The target is an inositol-phosphate phosphatase from the rotifer Rotaria sp. Silwood2, and the sequence used may represent just one domain of it.

Target sequence: MFFFVLIDLGLSQVAGEYGSNREPEVLTAKCHNLRVIIEKVHSVRAIGSAAMNLCMVAEGSCDAYFEYGIHIWDYAAGDLIAREAGAYTCDPSGGPLNLLHRCILCTATKQLAGQISPLLTHVNFPDD

The site is largely helical. It offers nonpolar side chains, including Met52, Cys55, Ile72, Trp73 and Ile81, alongside the acidic Glu59 and Glu84 and neighbouring loops.

The starting design was a 64-residue minibinder with an arginine-rich N-terminal loop and two helices.

Starting sequence: SRRRRGRMTRATLKRAIKKQSAIIDAADSILRSGSDVVNREIVRKFRANAIVARDILKRFLAAR

The predicted pose of the binder on its target:
Amino acid sequence: MFFFVLIDLGLSQVAGEYGSNREPEVLTAKCHNLRVIIEKVHSVRAIGSAAMNLCMVAEGSCDAYFEYGIHIWDYAAGDLIAREAGAYTCDPSGGPLNLLHRCILCTATKQLAGQISPLLTHVNFPDD
Amino acid sequence: SRRRRGRMTRATLKRAIKKQSAIIDAADSILRSGSDVVNREIVRKFRANAIVARDILKRFLAAR
Repeated sequence: MFFFVLIDLGLSQVAGEYGSNREPEVLTAKCHNLRVIIEKVHSVRAIGSAAMNLCMVAEGSCDAYFEYGIHIWDYAAGDLIAREAGAYTCDPSGGPLNLLHRCILCTATKQLAGQISPLLTHVNFPDD
Repeated sequence: SRRRRGRMTRATLKRAIKKQSAIIDAADSILRSGSDVVNREIVRKFRANAIVARDILKRFLAAR
């Protein structure tokens, strides 16, 4: 679940998903990301579905979503929906999105992505 | 900011729904063809996700 920076981000709602992966390196990054986001945003949510989270950012009900460890078939449709609705999608490290890298940051605006990305610890996965 | 809800208009929602329907139809065509050019289980996963996304958008449209 997960959430919004206290400056203008303090009014933001962020969806973060943490899944079931308990490998120590992945778990450490997930806990760090949760803490840094909780400290800065208005509220954090965990809805449990990449499709739902991306559609909610596209629709405007949620300001940002990030997740690591998803598969391309989980977020390809949502990425298209979000981008065509005018939302911004990228690699959580701030570079262009690559669906094979199994991670995403989706935000209502590019500016918000620039505020969230530096807070996150990046986790790498084998490509799909 | 204050007008986050309603980013997608009814027209935008209908277009997004139509695009997801086209993706689902394309996946169905591939699956009916019997072709092994592509991994059929992966095609089924893409299709399933497109259906979920389309259903979510339909709910947003109904709420407008």

The binder's loop lay along target Ala58, Glu59 and Ala85, its first helix reached target Ile81 and Glu84, and its second helix ran from target Trp73 to Cys55 and Glu59. Each candidate was made by mutating the best design so far, called the parent, and was compared with it. All structures and binding effects described here were computed, not measured, and they may be mistaken.

## Candidate 1: Thr12Leu

Thr12Leu, in the binder's first helix, left computed binding essentially unchanged. The threonine had no consistent partner, whereas leucine reached target Ala85. Meanwhile, binder Arg7 lost its hydrogen bond to the backbone of that same alanine, so the gain and loss may have cancelled. The parent was kept.

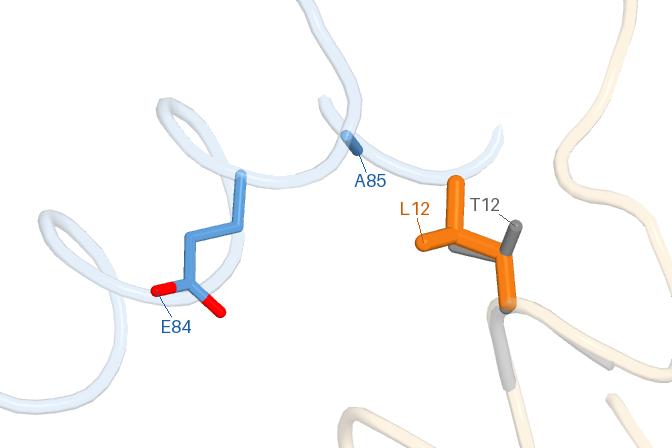
Thr12Leu near target Glu84 and Ala85, with the old side chain in gray, the new one in orange and target residues in blue. Each close-up shows one of several predicted models, with close polar atoms joined by dashes; the text goes by what most predictions agree on, which may be fewer bonds.

## Candidate 2: Met8Tyr

The loop mutation Met8Tyr underperformed in silico and was dropped. Methionine had rested against target Ala58, Glu59 and Ala85, but with tyrosine the binder could not be placed reliably. A flexible chain can mould itself to such a surface, which a broad, rigid ring may have been unable to do.

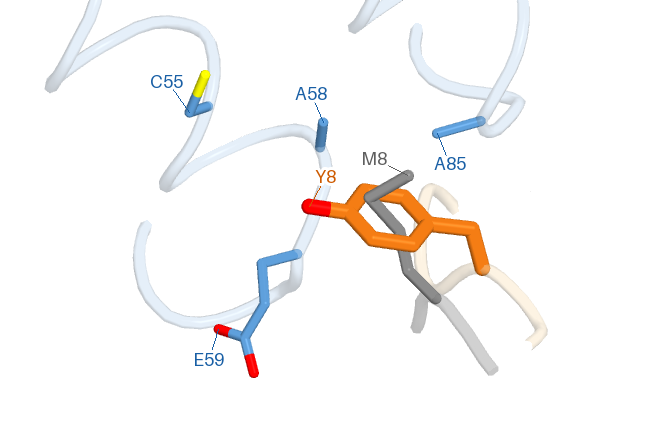
Met8Tyr with target Cys55, Ala58, Glu59 and Ala85.

## Candidate 3: Arg5Asn and Phe46Trp

Combining Arg5Asn in the loop with Phe46Trp in the second helix gave a lower-ranking design, which was set aside. Arg5 had only grazed target Glu59, Gly60 and Ser61, while Phe46 sat against target Ile72, Trp73 and Ala76. The new complex was too uncertain to interpret. Tryptophan may have fitted that nonpolar patch poorly, though either mutation could have been responsible.

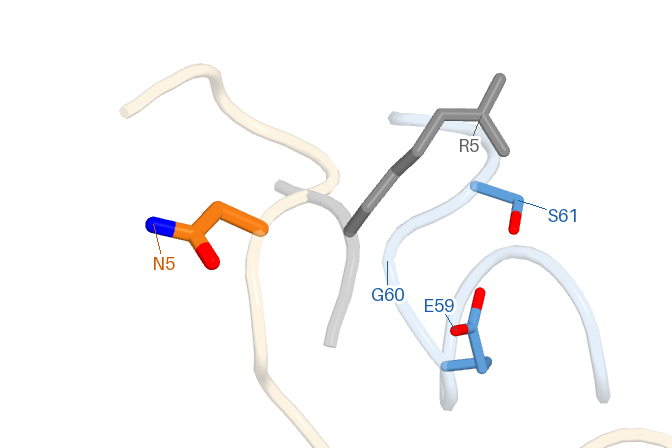
Arg5Asn beside target Glu59, Gly60 and Ser61.

## Candidate 4: Ala53Lys

With Ala53Lys in the second helix, computed binding went down, and the parent stayed. The alanine had made only light contact with target Cys55, Ala77 and Ile81, and the lysine variant had no dependable bound structure. Light contact need not mean spare room: a long, charged side chain probably suited this close, nonpolar setting badly.

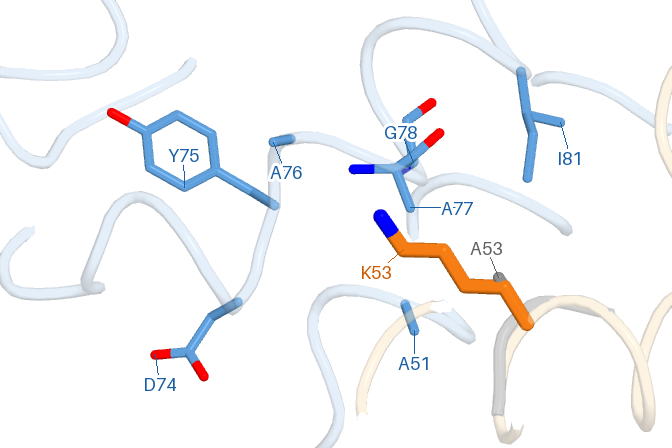
Ala53Lys laid onto the parent's pose, near target Ala51, Ala77 and Ile81.

## Candidate 5: Lys45Met

Lys45Met, also in the second helix, was predicted to bind more weakly and was discarded. Lysine had lain against target Trp73, and without it the binder's position became uncertain. Methionine offers a similar nonpolar chain but no positive charge, so an attraction to the aromatic ring or the acidic surroundings may have been lost.

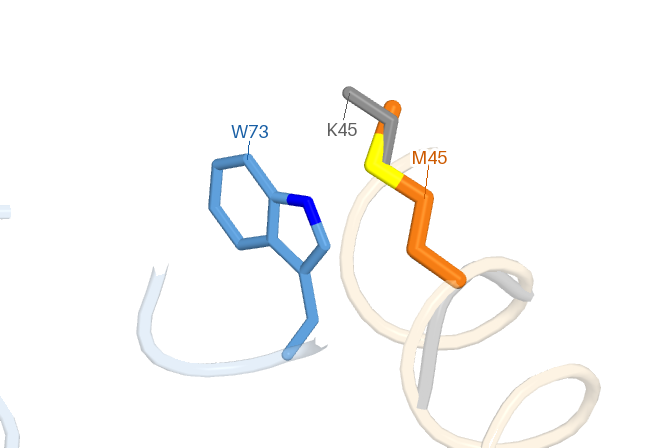
Lys45Met next to target Trp73.

## Candidate 6: Arg3His and Arg5His

The loop mutations Arg3His and Arg5His together outperformed the parent in silico. Position 3 had no lasting contact before or after, and His5 just brushed target Glu59, where arginine had also skimmed Gly60 and Ser61. Elsewhere, binder Asn49 gained a hydrogen bond to the backbone of target Trp73, and binder Arg7 lost its bond to target Ala85. These contacts did not clearly explain the improvement. The double mutant became the parent.

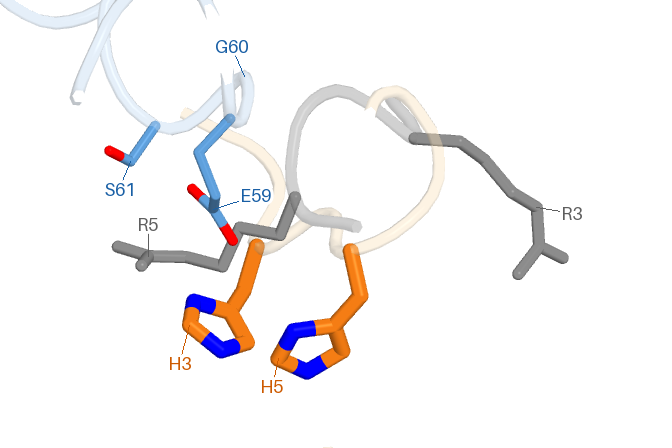
Arg5His and Arg3His, shown with target Glu59, Gly60 and Ser61.

## Candidate 7: Arg7Asp

Computed binding fell sharply with Arg7Asp, and the mutation was rejected. In the parent, this loop arginine touched target Ala58, Ala85 and Ala108 and hydrogen-bonded to the backbone of target Gly86 and Ala108. No credible arrangement emerged for the variant. Aspartate is much shorter, cannot donate hydrogen bonds to backbone carbonyls and might be repelled by target Glu59, any of which could have contributed.

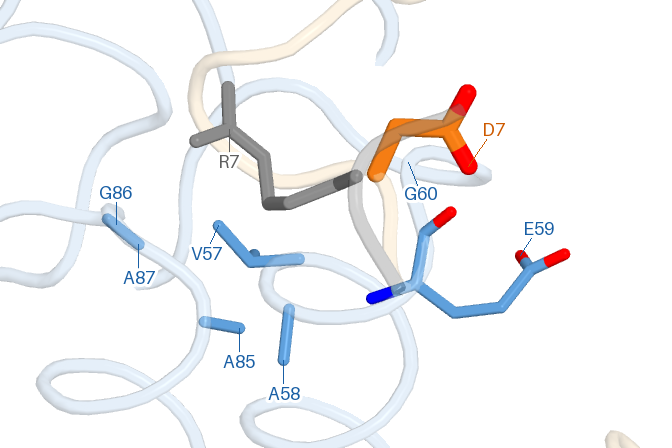
Arg7Asp among target Ala58, Glu59, Ala85 and Gly86.

## Candidate 8: Val52Glu

Val52Glu, in the second helix, was predicted to bind much more tightly. Valine had simply touched target Ala51. Glutamate preserved that contact and added a hydrogen bond to target Ser49, while binder Asn49 exchanged its bond to the backbone of target Trp73 for one to Ala77. Glutamate probably suited the spot because its carbon stem could cover the alanine while its tip reached a polar partner. This design became the parent.

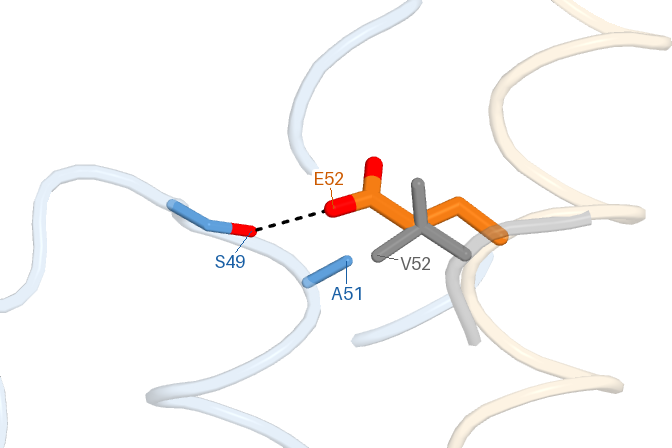
Val52Glu with target Ser49 and Ala51.

## Candidate 9: Met8Phe and Phe46Val

The candidate carrying Met8Phe and Phe46Val ranked far lower and was not kept. Binder Met8 had contacted target Ala58, Glu59 and Ala85, and binder Phe46 had covered target Ile72, Trp73 and Ala76. The variant's placement was unreliable. A ring at position 8 may have fitted poorly, as suspected for tyrosine, and valine may have left the Trp73 patch underfilled, but the effects could not be separated.

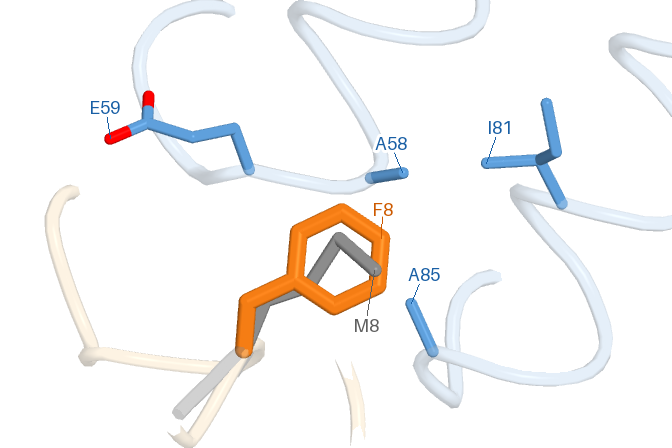
Met8Phe near target Ala58, Glu59, Ile81 and Ala85.

## Candidate 10: His3Leu and Phe60Tyr

His3Leu in the loop and Phe60Tyr in the second helix underperformed by a wide margin in silico, leaving the parent in place. Leu3 found target Ile7, where histidine had no regular partner. Tyr60 retained phenylalanine's contacts with target Cys55 and Glu59 but lost Met56. The added hydroxyl may have disturbed the ring's fit, although leucine could also have drawn the loop into a less favorable position.

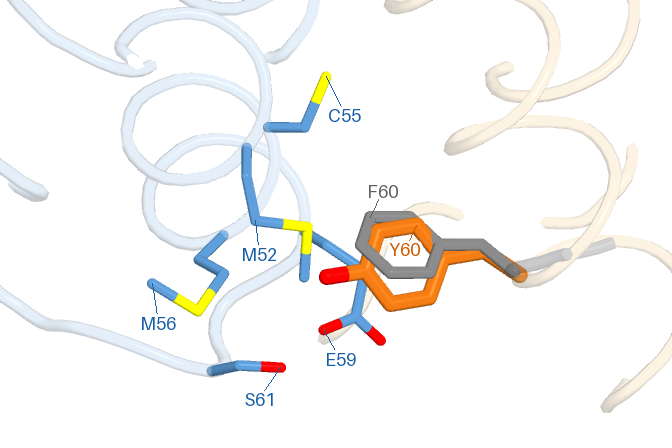
Phe60Tyr beside target Met52, Cys55, Met56 and Glu59.

## Candidate 11: Ser1His

Ser1His ranked about level with the parent and was not adopted. Neither side chain held a contact with the target, as might be expected at the loose tip of the binder's loop.

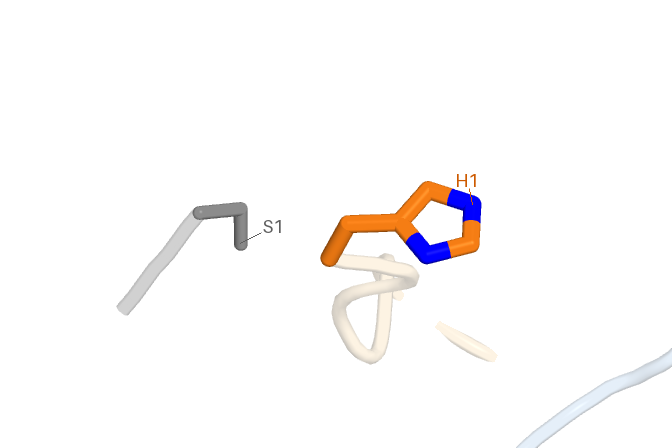
Ser1His with the old binder laid onto the new pose, and no target residue close enough to draw.

## Candidate 12: Ala16Leu and Asn49Thr

Computed binding went up with Ala16Leu in the first helix and Asn49Thr in the second, and the pair was carried forward. Leucine reached target Ile81 and Glu84, which alanine had not engaged. Asparagine had touched target Trp73 and Asp74 and hydrogen-bonded to the backbone of Asp74 and Ala77, whereas threonine bonded to the backbone of Trp73.

The binder also shifted. Its Arg7 gained contact with target Glu59, and its Met8 formed a backbone hydrogen bond to that residue. Binder Lys19, Phe46 and Ile56 lost packing against target Glu84, Ala76 and Ala51, respectively. Leucine plausibly filled a gap, but neither mutation was tested alone.

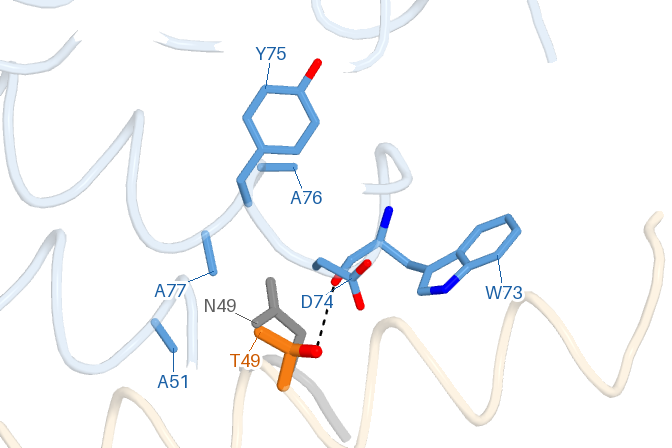
Asn49Thr near target Trp73, Asp74 and Ala77.

## Candidate 13: Gln20Met

Gln20Met, in the first helix, made no appreciable difference to computed binding, so the parent remained. Methionine kept glutamine's contact with target Ile81 and added Ala77. The pose moved, giving binder Arg7 hydrogen bonds to the backbone of target Glu59 and Ala108 while binder Met8 lost its bond to Glu59. The extra nonpolar contact apparently brought no net benefit.

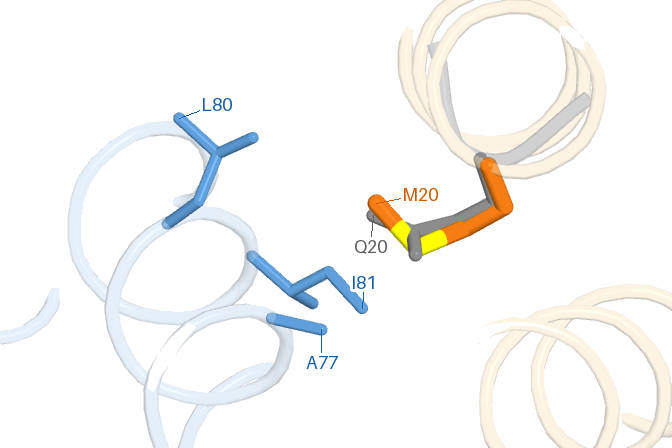
Gln20Met with target Ala77, Leu80 and Ile81.

## Candidate 14: His5Asn and Leu57Ala

Together, His5Asn in the loop and Leu57Ala in the second helix were predicted to bind far more weakly, and both were dropped. In this parent, His5 hydrogen-bonded to the backbone of target Ala58 and nestled against Ala58, Ala85, Gly86, Ala87 and Ala108. In the variant's altered pose, asparagine only skimmed target Glu59 and Gly60. Leu57 had touched target Ile81, but alanine had no stable contact. Either loss could have mattered.

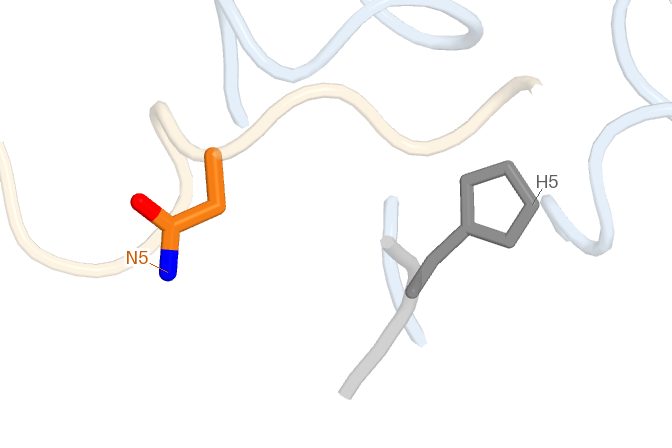
His5Asn with the old binder laid onto the new pose, and no target residue within drawing range.

## Candidate 15: His5Asp and Gln20Met

Pairing His5Asp with Gln20Met left the ranking much the same, and the parent was retained. The binder moved, Asp5 gave up the histidine's contacts, and Met20 again touched target Ala77 as well as Ile81. Since Gln20Met alone had been neutral, His5 appeared dispensable despite its snug fit. By inference, Leu57Ala was the likelier cause of the previous candidate's decline.

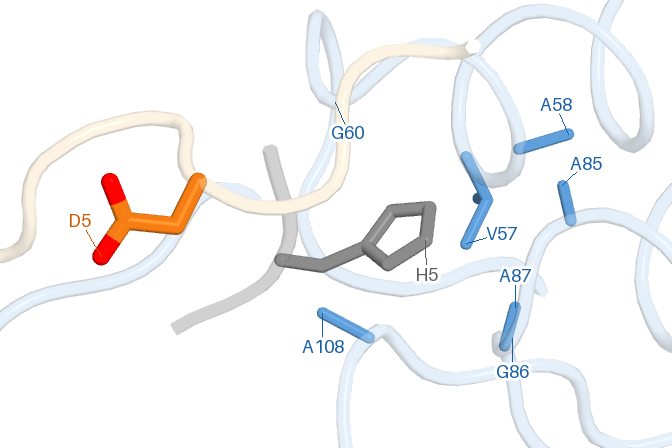
His5Asp near target Ala58, Ala85, Gly86, Ala87 and Ala108.

## Candidate 16: Ile56Val and Phe60Arg

Ile56Val and Phe60Arg, both in the second helix, sent computed binding steeply down and were discarded. Isoleucine had lain against target Met52 and Cys55, and phenylalanine against target Cys55 and Glu59. The variant could not be docked with any certainty. Shortening one side chain and replacing the neighbouring ring with a charge probably weakened the nonpolar cover over Cys55, even though arginine could in principle pair with Glu59.

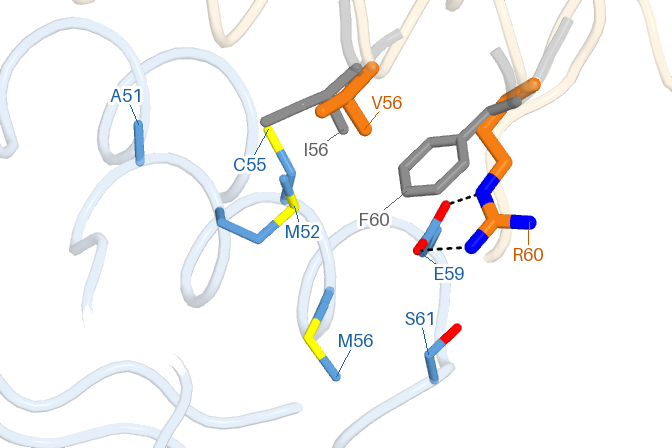
Ile56Val and Phe60Arg with target Met52, Cys55, Met56 and Glu59.

## Candidate 17: Leu57Met and Arg64Met

The design with Leu57Met in the second helix and Arg64Met at the C-terminus ranked much lower and was set aside. Met57 kept leucine's contact with target Ile81 and added Cys55, but Met64 could not replace arginine's salt bridge to target Glu59. Binder Arg7 also lost its packing against Glu59, and binder Met8 its backbone hydrogen bond there. A looser hold on that glutamate was a plausible cause, although a poorer fit at position 57 could not be excluded.

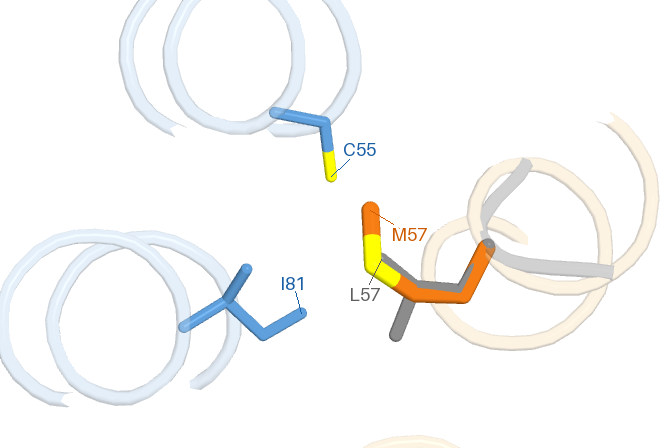
Leu57Met beside target Cys55 and Ile81.

## Candidate 18: Arg2Met and Phe60Glu

Arg2Met in the loop with Phe60Glu in the second helix strongly underperformed in silico and was rejected. Arg2 had no persistent contact, whereas Phe60 had leaned on target Cys55 and Glu59. The variant yielded no trustworthy complex. Phe60Glu was the more probable cause, because it removed a ring and introduced a negative charge where the parent faced a glutamate.

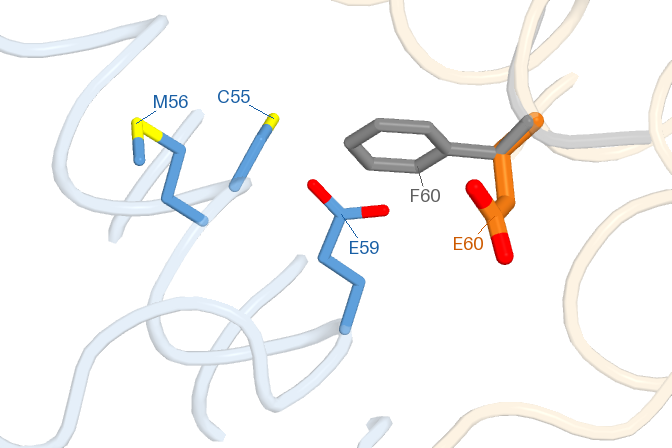
Phe60Glu near target Cys55, Met56 and Glu59.

## Candidate 19: Lys19Leu

Lys19Leu, in the first helix, performed about as well as the parent in silico and was not taken up. Lysine's salt bridge to target Glu84 disappeared, leucine found no regular partner, and binder Gln20 lost touch with target Ile81. The bridge may have been worth little, as is common when water competes for exposed charges.

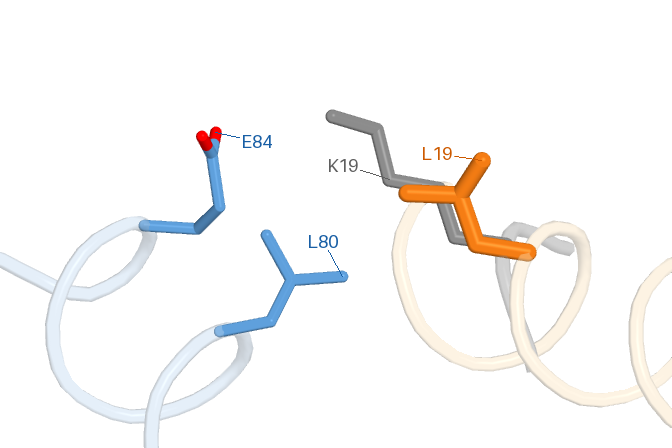
Lys19Leu with target Leu80 and Glu84.

## The resulting design

The best design overall was candidate 12, which carried Arg3His, Arg5His, Ala16Leu, Asn49Thr and Val52Glu. It ranked far higher than the starting design, and its interface was predicted with confidence.

Final sequence: SRHRHGRMTRATLKRLIKKQSAIIDAADSILRSGSDVVNREIVRKFRATAIEARDILKRFLAAR

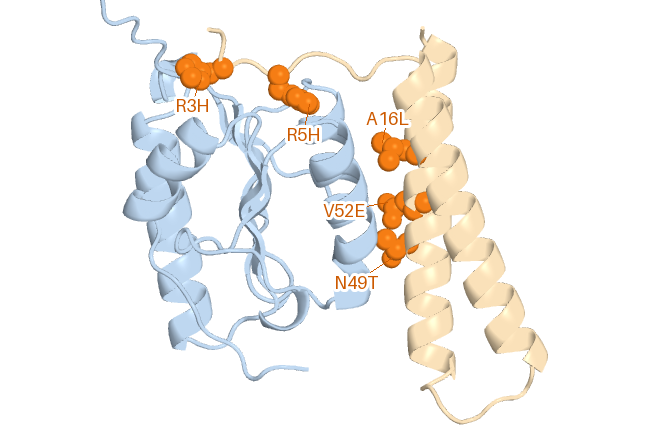
The whole final complex, with the target in pale blue, the binder in pale orange and the side chains that differ from the start as orange spheres.

## What the predictions favored

The binder's second helix carried much of the modelled interface. The predictions favored nonpolar Ile56, Leu57 and Phe60 over target Met52, Cys55 and Ile81, with Ile42, Lys45 and Phe46 around target Trp73. Every candidate altering position 46, 56, 57 or 60 ranked lower, though always with a second mutation present. Single mutations argued for keeping the lysine at 45 and against a long, charged residue at 53.

The clearest gain came from glutamate at binder position 52, which could both touch target Ala51 and hydrogen-bond to target Ser49. Leucine at 16, against target Ile81 and Glu84, and threonine at 49, bonded to the backbone of target Trp73, were favored as a pair.

Around target Glu59, the predictions favored a binder with arginine at 7, flexible methionine at 8 and probably arginine at 64. They argued against acidic residues at 7 and probably 60, and against aromatic rings at 8. Binder positions 1, 5, 12, 19 and 20 each tolerated a substitution, so a contact seen in a model was not always one that computed binding depended on.